# Antibody design review: an ArnR1-like winged helix-turn-helix protein

The target, from Candidatus Hydrogenedentes: MAHNRAFVERQRDIRLEVLNRLYDQRSANAKPPSPDFVWERELLRTDCAPDEVRFALGYLAETGEIAADGCKYRITAAGIRAVERLLLDHEGD

The starting antibody Fv: VH: EVQLVESGGGVVQPGGSLRLSCAVSGFRFKVYKMHWVRQAPGKGLDWVSLIRRFARTGYYADSVKGRFTISRDSSKNSLYLQMNSLRTEDTALYYCAKQARKPDPGLSEPLDIWGQGTMVTVSS VL: DIQMTQSPSSLSASVGDRVTITCRASQSVGNYLNWYQQKPGKAPKLLIYVASNLESGVPSRFSGSGSGTDFTLTISSLQPEDFATYYCQQDYYSPRTFGPGTKVDIK

In silico complex, binder last:
Amino acid sequence: MAHNRAFVERQRDIRLEVLNRLYDQRSANAKPPSPDFVWERELLRTDCAPDEVRFALGYLAETGEIAADGCKYRITAAGIRAVERLLLDHEGD
Amino acid sequence: EVQLVESGGGVVQPGGSLRLSCAVSGFRFKVYKMHWVRQAPGKGLDWVSLIRRFARTGYYADSVKGRFTISRDSSKNSLYLQMNSLRTEDTALYYCAKQARKPDPGLSEPLDIWGQGTMVTVSS
Amino acid sequence: DIQMTQSPSSLSASVGDRVTITCRASQSVGNYLNWYQQKPGKAPKLLIYVASNLESGVPSRFSGSGSGTDFTLTISSLQPEDFATYYCQQDYYSPRTFGPGTKVDIK
């Protein structure tokens, strides 16, 4: 598989979308059980290819930005910090 | 007040190029997914492209892949669609649209704000 | 891609009529189905999201129902400003796809 600039940028963008989605879930905050978790199938909804989402999930689990429980995922404090850094860096745009 | 204003449409011959712009105001557009949707005269809505939040790359309908490029410029608060190798079937009114972020067990993401569109006519 | 169909393709109705429009997806989209209204010469306007949730500012005479593959938009008492084309749209599968539209005209 080629790892040119376009591929790297696309993978970064998909990882950010997964984090943003899980961040939104955390801030929407659902009731038990596991209000912070999102099923993988919901993360595969529109706008992203399934294999690219699965690659992003593996990466983010390894960096500790998300946590997995079977086919459910939640954002960790590290992931929250990453999203909030982006939000604060672009505040006032 | 939230506004999307498209511009840059016109008449071109097949094989030509156009760059559409969408001026965004009233919201932080970088934190929302943004779309282009087109409508051929007398026809229905046809999704063209999107760019994700904070993204540098876009996603495209198969019919435009390799010919169209979506981008944004946060310093100008603008979304762009570069259209190359235009074909007669690309003739349409082109809308930009904002994807919503709605509460839901999985968050629903309809297109909640639309511009008024800019007309692209590809004819010999 | 998910094929979306709508029925009828057009209809004529009088002010005060109850109007029902249906939308069918080629496979289940859960409840991730949106409805848009488009008046002549205007941009589409979001009416309903997640099958049955009314967007802010949309009159209560509009309602949506359904799940899976079959969805319905109902206008309980048609008003003059409701003469338009109505589009369903699924946002469960990539790419998101629109129905072909249902035109509602004055009888």
């Amino acid at each position: 598989m080629a790892h040119n600039r376009a591929f790297v940028e696309r993978q970064r963008d998909i990882r950010l979308e997964v984090l943003n989605r899980l961040y939104d879930q955390r801030s929407a905050n659902a009731k038990p059980p596991s209000p912070d978790f999102v099923w993988e199938r919901e993360l595969l909804r529109t706008d992203c290819a399934p294999d690219e989402v699965r690659f992003a999930l593996g990466y983010l689990a390894e960096t500790g930005e998300i946590a997995a429980d079977g086919c459910k995922y939640r954002i960790t404090a590290a992931g929250i910090r990453a999203v909030e850094r982006l939000l604060l860096d672009h505040e006032g745009d | 007040e939230v506004q999307l204003v498209e511009s840059g449409g016109g008449v071109v011959q097949p094989g030509g190029s156009l760059r559409l712009s969408c001026a965004v105001s009233g919201f932080r557009f970088k934190v929302y997914k943004m779309h282009w949707v087109r409508q051929a005269p007398g026809k229905g809505l046809d999704w063209v492209s999107l760019i994700r939040r904070f993204a540098r790359t876009g996603y495209y309908a198969d019919s435009v892949k390799g010919r169209f490029t979506i981008s944004r410029d946060s310093s100008k608060n603008s979304l762009y669609l570069q259209m190359n190798s235009l074909r007669t079937e690309d003739t349409a009114l082109y809308y930009c649209a904002k994807q919503a972020r709605k509460p839901d067990p999985g968050l629903s993401e309809p297109l909640d704000i639309w511009g008024q569109g800019t007309m692209v006519t590809v004819s010999s | 891609d998910i094929q979306m169909t709508q029925s009828p393709s057009s209809l004529s109705a009088s002010v005060g009529d109850r109007v029902t429009i249906t939308c069918r997806a080629s496979q289940s989209v859960g409840n991730y189905l949106n409805w848009y209204q488009q008046k002549p010469g205007k941009a589409p306007k979001l009416l309903i999201y997640v099958a049955s949730n009314l967007e802010s500012g949309v009159p209560s005479r509009f309602s949506g129902s359904g799940s899976g593959t079959d969805f319905t938009l109902t206008i309980s008492s048609l008003q003059p400003e409701d003469f338009a084309t109505y589009y369903c749209q699924q946002d469960y599968y990539s790419p998101r796809t629109f129905g072909p539209g249902t035109k509602v005209d004055i009888k």

The site spanned a helical face from target Glu9 to Asp24, the Glu42–Cys48 stretch, and a patch around Leu86, Leu87 and His90. Numbering is sequential along each chain. All structures and effects on binding were computed, not measured. Each mutant was compared with the parent sequence, the best design up to that point.

## 1. Heavy-chain Phe54

Heavy-chain phenylalanine 54 to glycine, in CDR-H2, gave a large predicted loss. The ring had rested against target Leu86, Leu87 and His90, whereas glycine offered only a backbone hydrogen bond to Arg12. Uncovering this hydrophobic patch probably explained the cost.

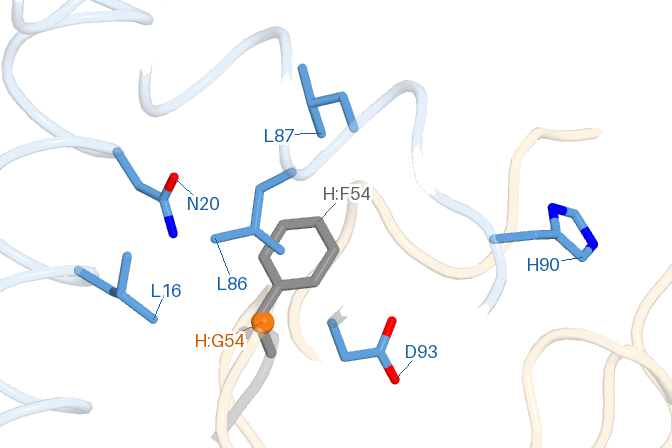
Heavy-chain phenylalanine 54 to glycine near target Leu86, Leu87 and His90, with the old side chain gray, the new orange and target residues blue. The close-ups each come from a single predicted structure, whose polar contacts are dashed; the discussion ignores those that don't recur across predictions.

## 2. Light-chain Arg96

Light-chain arginine 96 to tyrosine, in CDR-L3, was predicted to impair binding. A salt bridge with target Asp47 became a hydrogen bond, suggesting that the positive charge mattered here.

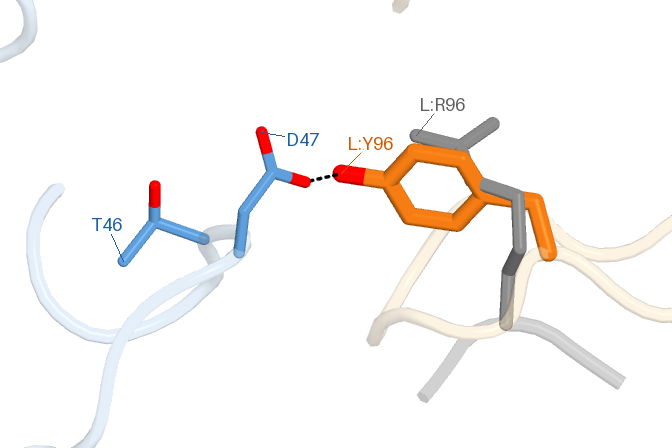
Light-chain arginine 96 to tyrosine near target Thr46 and Asp47.

## 3. Light-chain Ser94

With light-chain serine 94 to lysine, also in CDR-L3, the modelled interaction got much weaker. Serine had only grazed the target loop. Lysine pressed against target Thr46 and Asp47 without forming a salt bridge, while heavy-chain Lys33 lost its bridge to Asp47. Crowding was a possible cause.

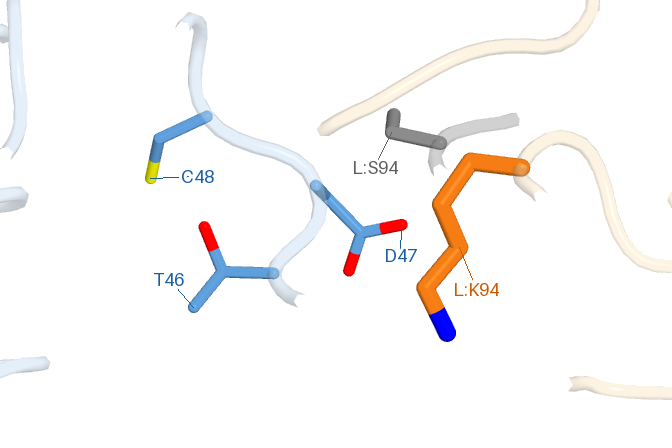
Light-chain serine 94 to lysine near target Thr46, Asp47 and Cys48.

## 4. Heavy-chain Glu109, light-chain Tyr32 and Tyr92

Heavy-chain glutamate 109 to aspartate (CDR-H3), with light-chain tyrosine 32 to aspartate (CDR-L1) and tyrosine 92 to histidine (CDR-L3), produced a predicted loss. Asp109 withdrew from the like charges of target Glu17 and Asp47, and His92 still lay against Arg45. Light-chain Asp32 formed a salt bridge with target Arg45 but gave up tyrosine's packing and its hydrogen bond to Glu42. The individual effects could not be separated.

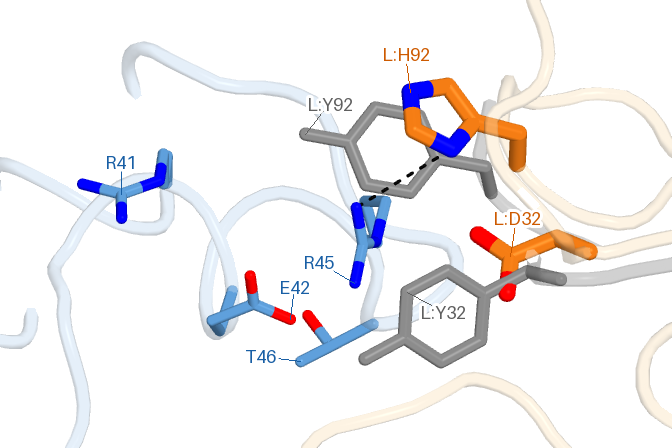
Light-chain tyrosine 32 to aspartate and tyrosine 92 to histidine near target Glu42 and Arg45.

## 5. Heavy-chain Lys33

Heavy-chain lysine 33 to proline, in CDR-H1, left predicted binding about unchanged. Salt bridges to target Glu17 and Asp47 disappeared, but heavy-chain Arg52 picked up one with Glu17, perhaps compensating. The parent sequence stayed in place.

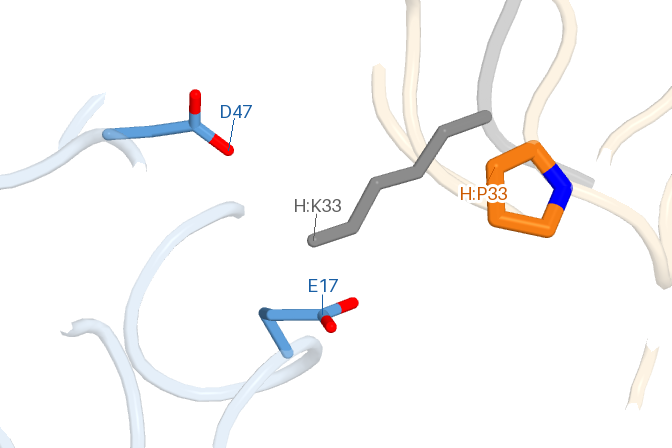
Heavy-chain lysine 33 to proline near target Glu17 and Asp47.

## 6. Heavy-chain Tyr59, Gly106 and Leu107

Three heavy-chain mutations, tyrosine 59 to arginine (CDR-H2), glycine 106 to glutamine and leucine 107 to aspartate (both CDR-H3), weakened the modelled interaction. Arg59 swapped packing against target Asp47 for a hydrogen bond to its backbone, and Gln106 found no lasting partner. Asp107 traded leucine's packing against target Arg21 and Asp24 for a salt bridge with Arg21.

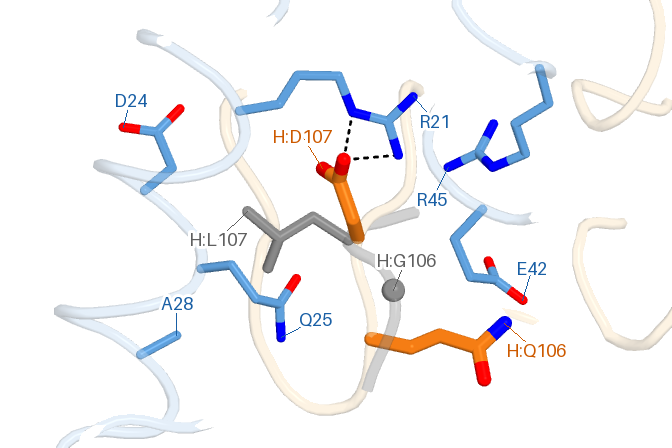
Heavy-chain leucine 107 to aspartate and glycine 106 to glutamine near target Arg21, Asp24 and Arg45.

## 7. Heavy-chain Tyr59

Alone, heavy-chain tyrosine 59 to arginine also brought a predicted loss, so it could have accounted for the previous result. Arginine kept the packing against target Asp47 and hydrogen-bonded to its backbone, but formed no salt bridge. A flat ring apparently suited this surface better.

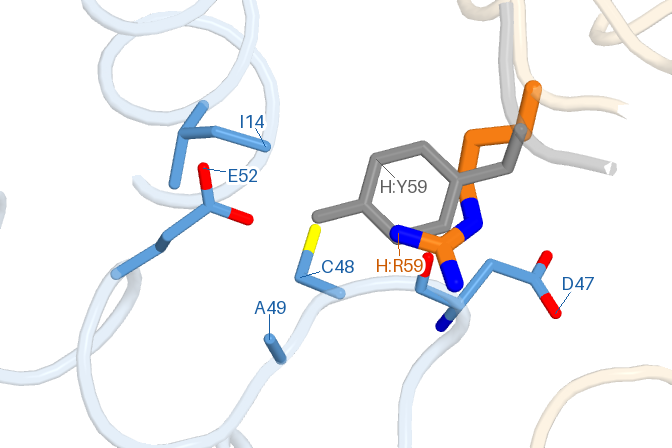
Heavy-chain tyrosine 59 to arginine near target Ile14, Asp47 and Cys48.

## 8. Heavy-chain Arg52

Heavy-chain arginine 52 to tyrosine, in CDR-H2, was predicted to improve binding. Arginine had touched target Glu17 and Cys48 and hydrogen-bonded to the Asp47 backbone, without a salt bridge. Tyrosine kept that bond, packed against Glu17 and Asp47, and added a hydrogen bond to the Asp47 side chain. A rigid ring with a polar tip seemed to fit this space well. This mutant became the parent sequence.

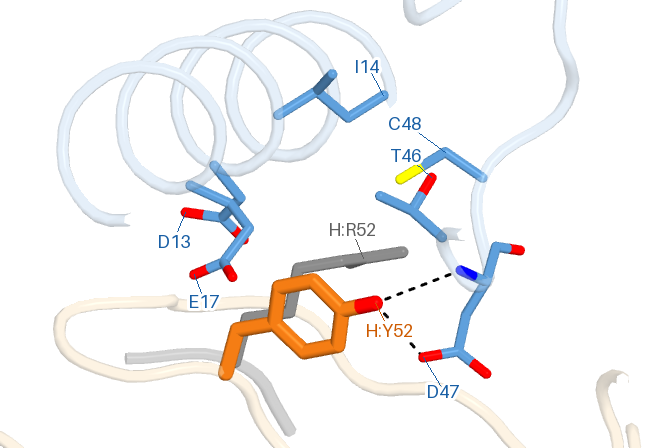
Heavy-chain arginine 52 to tyrosine near target Glu17, Asp47 and Cys48.

## 9. Heavy-chain Lys33, Arg101 and Gly106

Heavy-chain lysine 33 to serine (CDR-H1), arginine 101 to serine and glycine 106 to proline (both CDR-H3) together gave a predicted gain. Ser33 dropped the salt bridge to target Glu17, and Ser101 reduced the one with Asp24 to a hydrogen bond. Where glycine had no steady partner, Pro106 met target Gln25 and made a backbone hydrogen bond to Arg45. Heavy-chain Pro103, Leu107 and Glu109 also gained contacts. The loop may have settled more closely, though no single mutation could be credited. All three were carried forward.

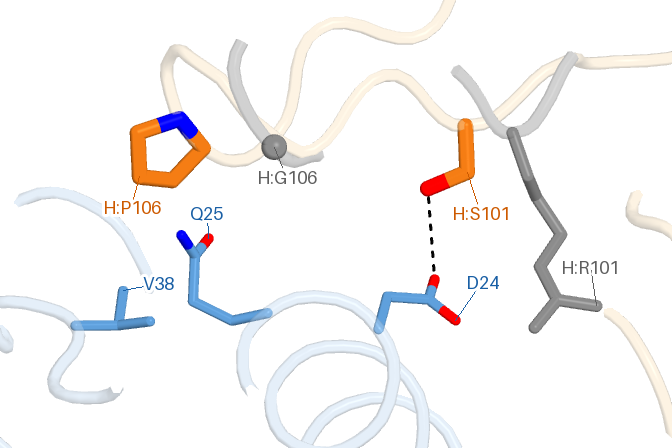
Heavy-chain glycine 106 to proline and arginine 101 to serine near target Asp24, Gln25 and Val38, with the old binder laid onto the new pose.

## 10. Heavy-chain Arg53 and Pro103, light-chain Asp91

Heavy-chain arginine 53 to glutamine (CDR-H2) and proline 103 to valine (CDR-H3), with light-chain aspartate 91 to methionine (CDR-L3), caused a large predicted loss. The mutant could not be placed reliably, so its contacts were unknown. Previously Arg53 had bridged target Glu17 and Asp24, Pro103 had touched Ala28, and Asp91 had brushed Arg45. Removing the positive charge was a plausible contributor.

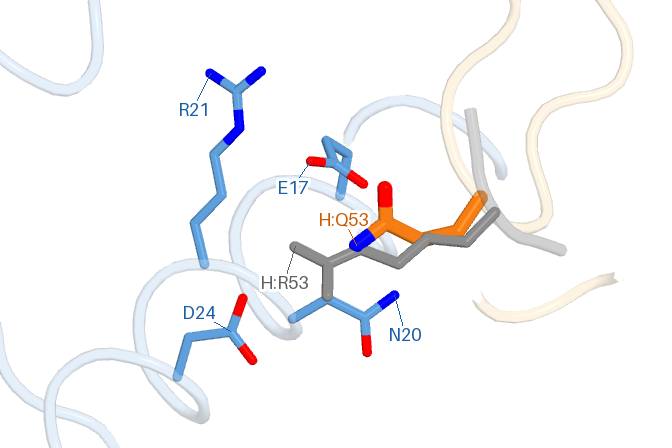
Heavy-chain arginine 53 to glutamine near target Glu17 and Asp24, with the mutant laid onto the earlier design's pose.

## 11. Heavy-chain Arg53, Pro103 and Leu107

Heavy-chain arginine 53 to serine, proline 103 to alanine and leucine 107 to alanine were together predicted to impair binding severely. Ser53 hydrogen-bonded to target Asn20 but lost both salt bridges. Ala103 touched target Asp24 instead of Ala28, and Ala107 no longer reached Glu42 or Leu43. Lost charge and lost bulk may both have counted.

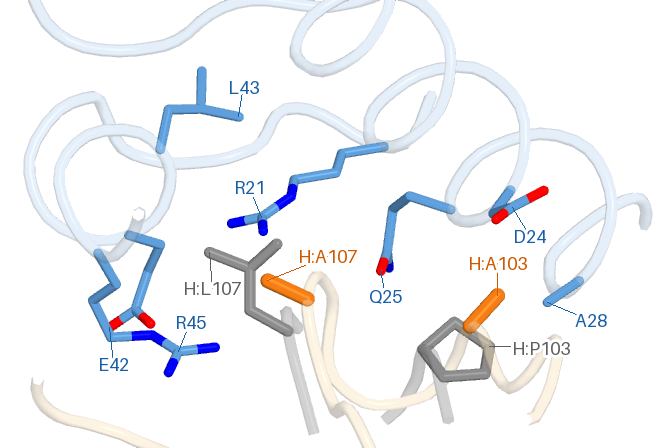
Heavy-chain leucine 107 to alanine and proline 103 to alanine near target Asp24, Ala28, Glu42 and Leu43.

## 12. Heavy-chain Tyr52

After heavy-chain tyrosine 52 to lysine, the modelled interaction got weaker. Lysine replaced the hydrogen bonds to target Asp47 with salt bridges to Glu17 and Asp47, but heavy-chain Arg53 lost its own bridge to Glu17. Tyrosine had now outperformed both basic residues, suggesting that shape mattered more than charge here.

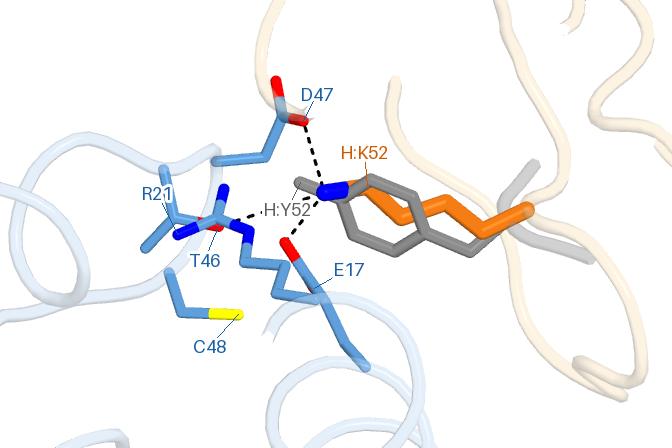
Heavy-chain tyrosine 52 to lysine near target Glu17, Thr46 and Asp47.

## 13. Heavy-chain Leu50 and Tyr59, light-chain Ser94

Heavy-chain leucine 50 to phenylalanine and tyrosine 59 to tryptophan (both CDR-H2), with light-chain serine 94 to aspartate, led to a large predicted loss. The pose shifted, and all three positions lost touch with target Asp47. Phe50 only skimmed target Glu17 and Arg21, Trp59 hydrogen-bonded to Glu17, and Asp94 moved to Arg45. Bulkier rings, or repulsion from Asp47, may have displaced the antibody.

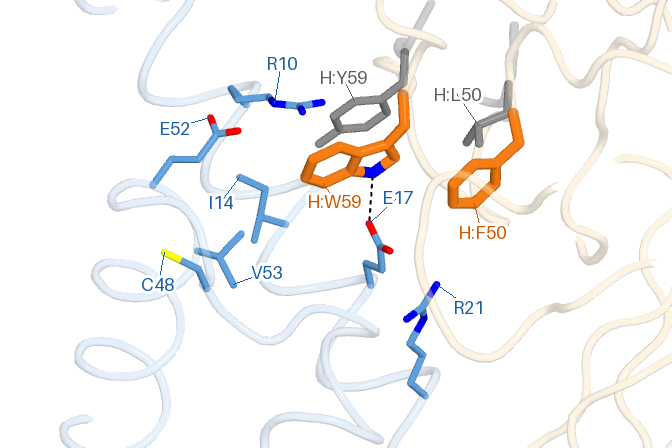
Heavy-chain tyrosine 59 to tryptophan and leucine 50 to phenylalanine near target Arg10, Glu17 and Arg21.

## 14. Heavy-chain Ala55

Heavy-chain alanine 55 to glycine, in CDR-H2, strengthened the modelled interaction. Alanine's packing against target Asp13 largely vanished, while heavy-chain Arg53 gained packing against target Glu17, and heavy-chain Glu109 a hydrogen bond to target Thr46. Other contacts were lost, leaving the cause unclear, though glycine may have eased the loop's turn. The mutation joined the parent sequence.

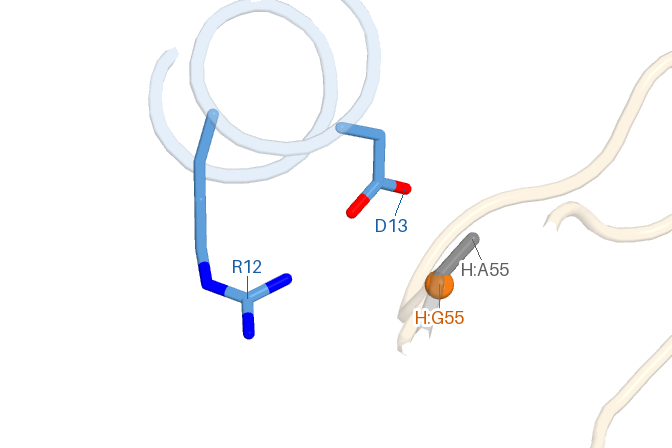
Heavy-chain alanine 55 to glycine near target Arg12 and Asp13.

## 15. Light-chain Tyr92

Light-chain tyrosine 92 to histidine made little predicted difference and was not kept. The smaller ring only brushed target Arg45, suggesting that tyrosine's packing there contributed little.

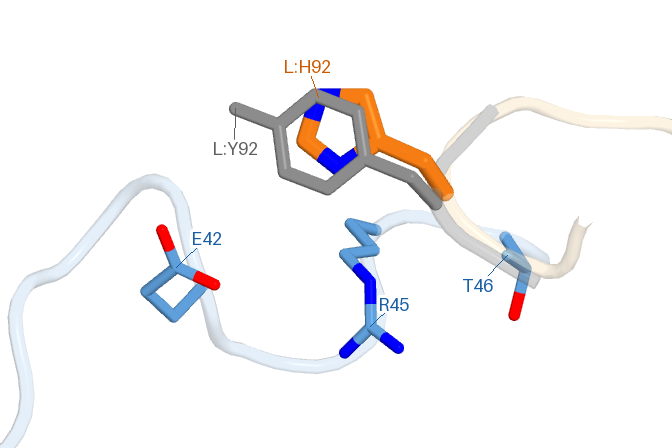
Light-chain tyrosine 92 to histidine near target Arg45 and Thr46.

## 16. Heavy-chain Arg53

Heavy-chain arginine 53 to lysine was predicted to impair binding. Lysine retained the salt bridge to target Asp24 and packing against Asn20, but lost Glu17. Arginine's broad guanidinium group probably let it span both acids.

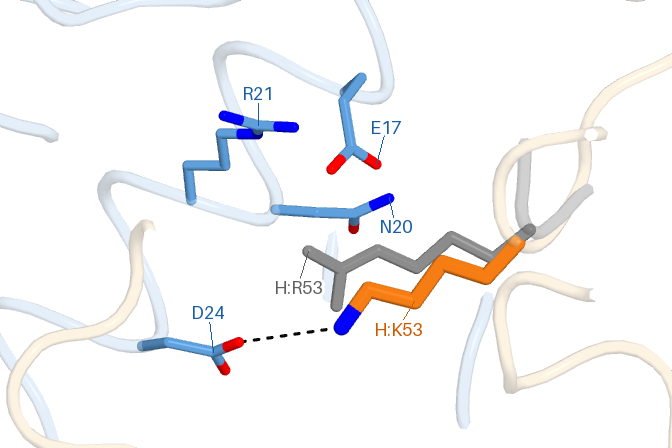
Heavy-chain arginine 53 to lysine near target Glu17, Asn20 and Asp24.

## 17. Light-chain Tyr92

With light-chain tyrosine 92 to aspartate, the modelled interaction held steady. Salt bridges to target Arg41 and Arg45 replaced packing against Arg45, an apparently even exchange that left the parent sequence in place.

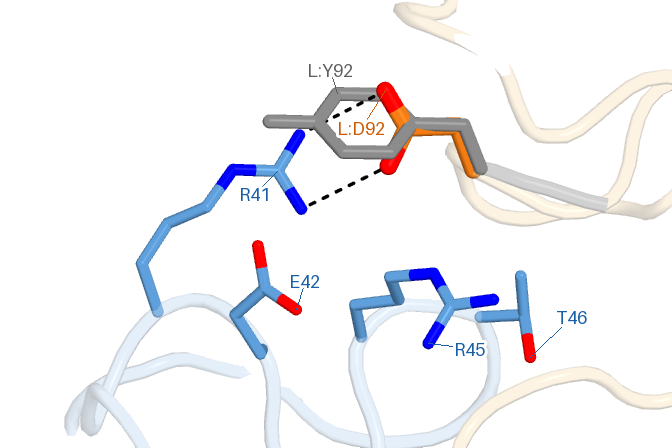
Light-chain tyrosine 92 to aspartate near target Arg41 and Arg45.

## 18. Heavy-chain Phe54

Heavy-chain phenylalanine 54 to tyrosine was about neutral for predicted binding and was not adopted. Tyrosine preserved the packing against target Leu86 and the backbone hydrogen bond to Arg12, and also touched Leu16. Either ring seemed able to cover the patch.

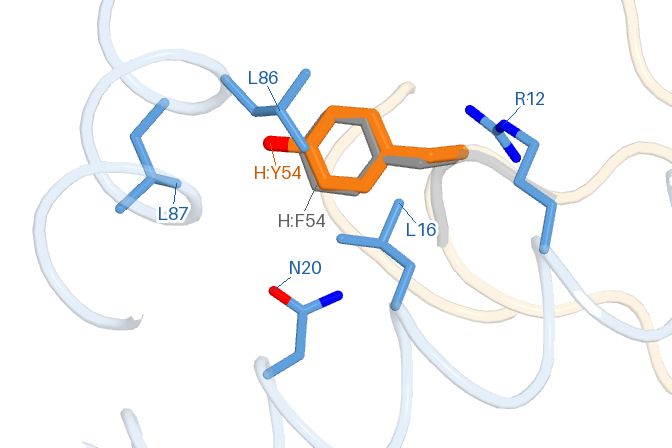
Heavy-chain phenylalanine 54 to tyrosine near target Arg12, Leu16 and Leu86.

## The resulting design

The best design overall was mutant 14: VH: EVQLVESGGGVVQPGGSLRLSCAVSGFRFKVYSMHWVRQAPGKGLDWVSLIYRFGRTGYYADSVKGRFTISRDSSKNSLYLQMNSLRTEDTALYYCAKQASKPDPPLSEPLDIWGQGTMVTVSS VL: DIQMTQSPSSLSASVGDRVTITCRASQSVGNYLNWYQQKPGKAPKLLIYVASNLESGVPSRFSGSGSGTDFTLTISSLQPEDFATYYCQQDYYSPRTFGPGTKVDIK

Its heavy-chain mutations, Ser33, Tyr52, Gly55, Ser101 and Pro106, together gave a large predicted gain over the start, with a confidently modelled interface.

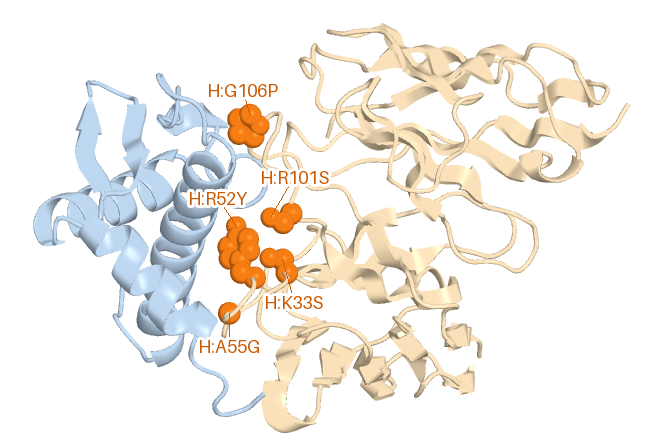
The final complex, with the target pale blue, the antibody pale orange and side chains differing from the start as orange spheres.

## What the target wants

In the heavy chain, the predictions favored tyrosine at 52 against target Glu17 and Asp47, arginine at 53 spanning Glu17 and Asp24, and an aromatic ring at 54 beside Leu86. Glycine was preferred at 55, and tyrosine at 59. Pro106 and Leu107 seated CDR-H3 against the target, although both were tested only in combinations.

In the light chain, the predictions favored arginine at 96 paired with target Asp47 and a small serine at 94, while position 92 tolerated histidine or aspartate.

They argued against stripping the ring from heavy-chain 54, replacing Arg53, or crowding the target's Thr46–Cys48 loop. Despite the many acids at this site, basic residues at heavy-chain 52 and 59 and light-chain 94 were all predicted to bind more weakly than the best neutral alternatives.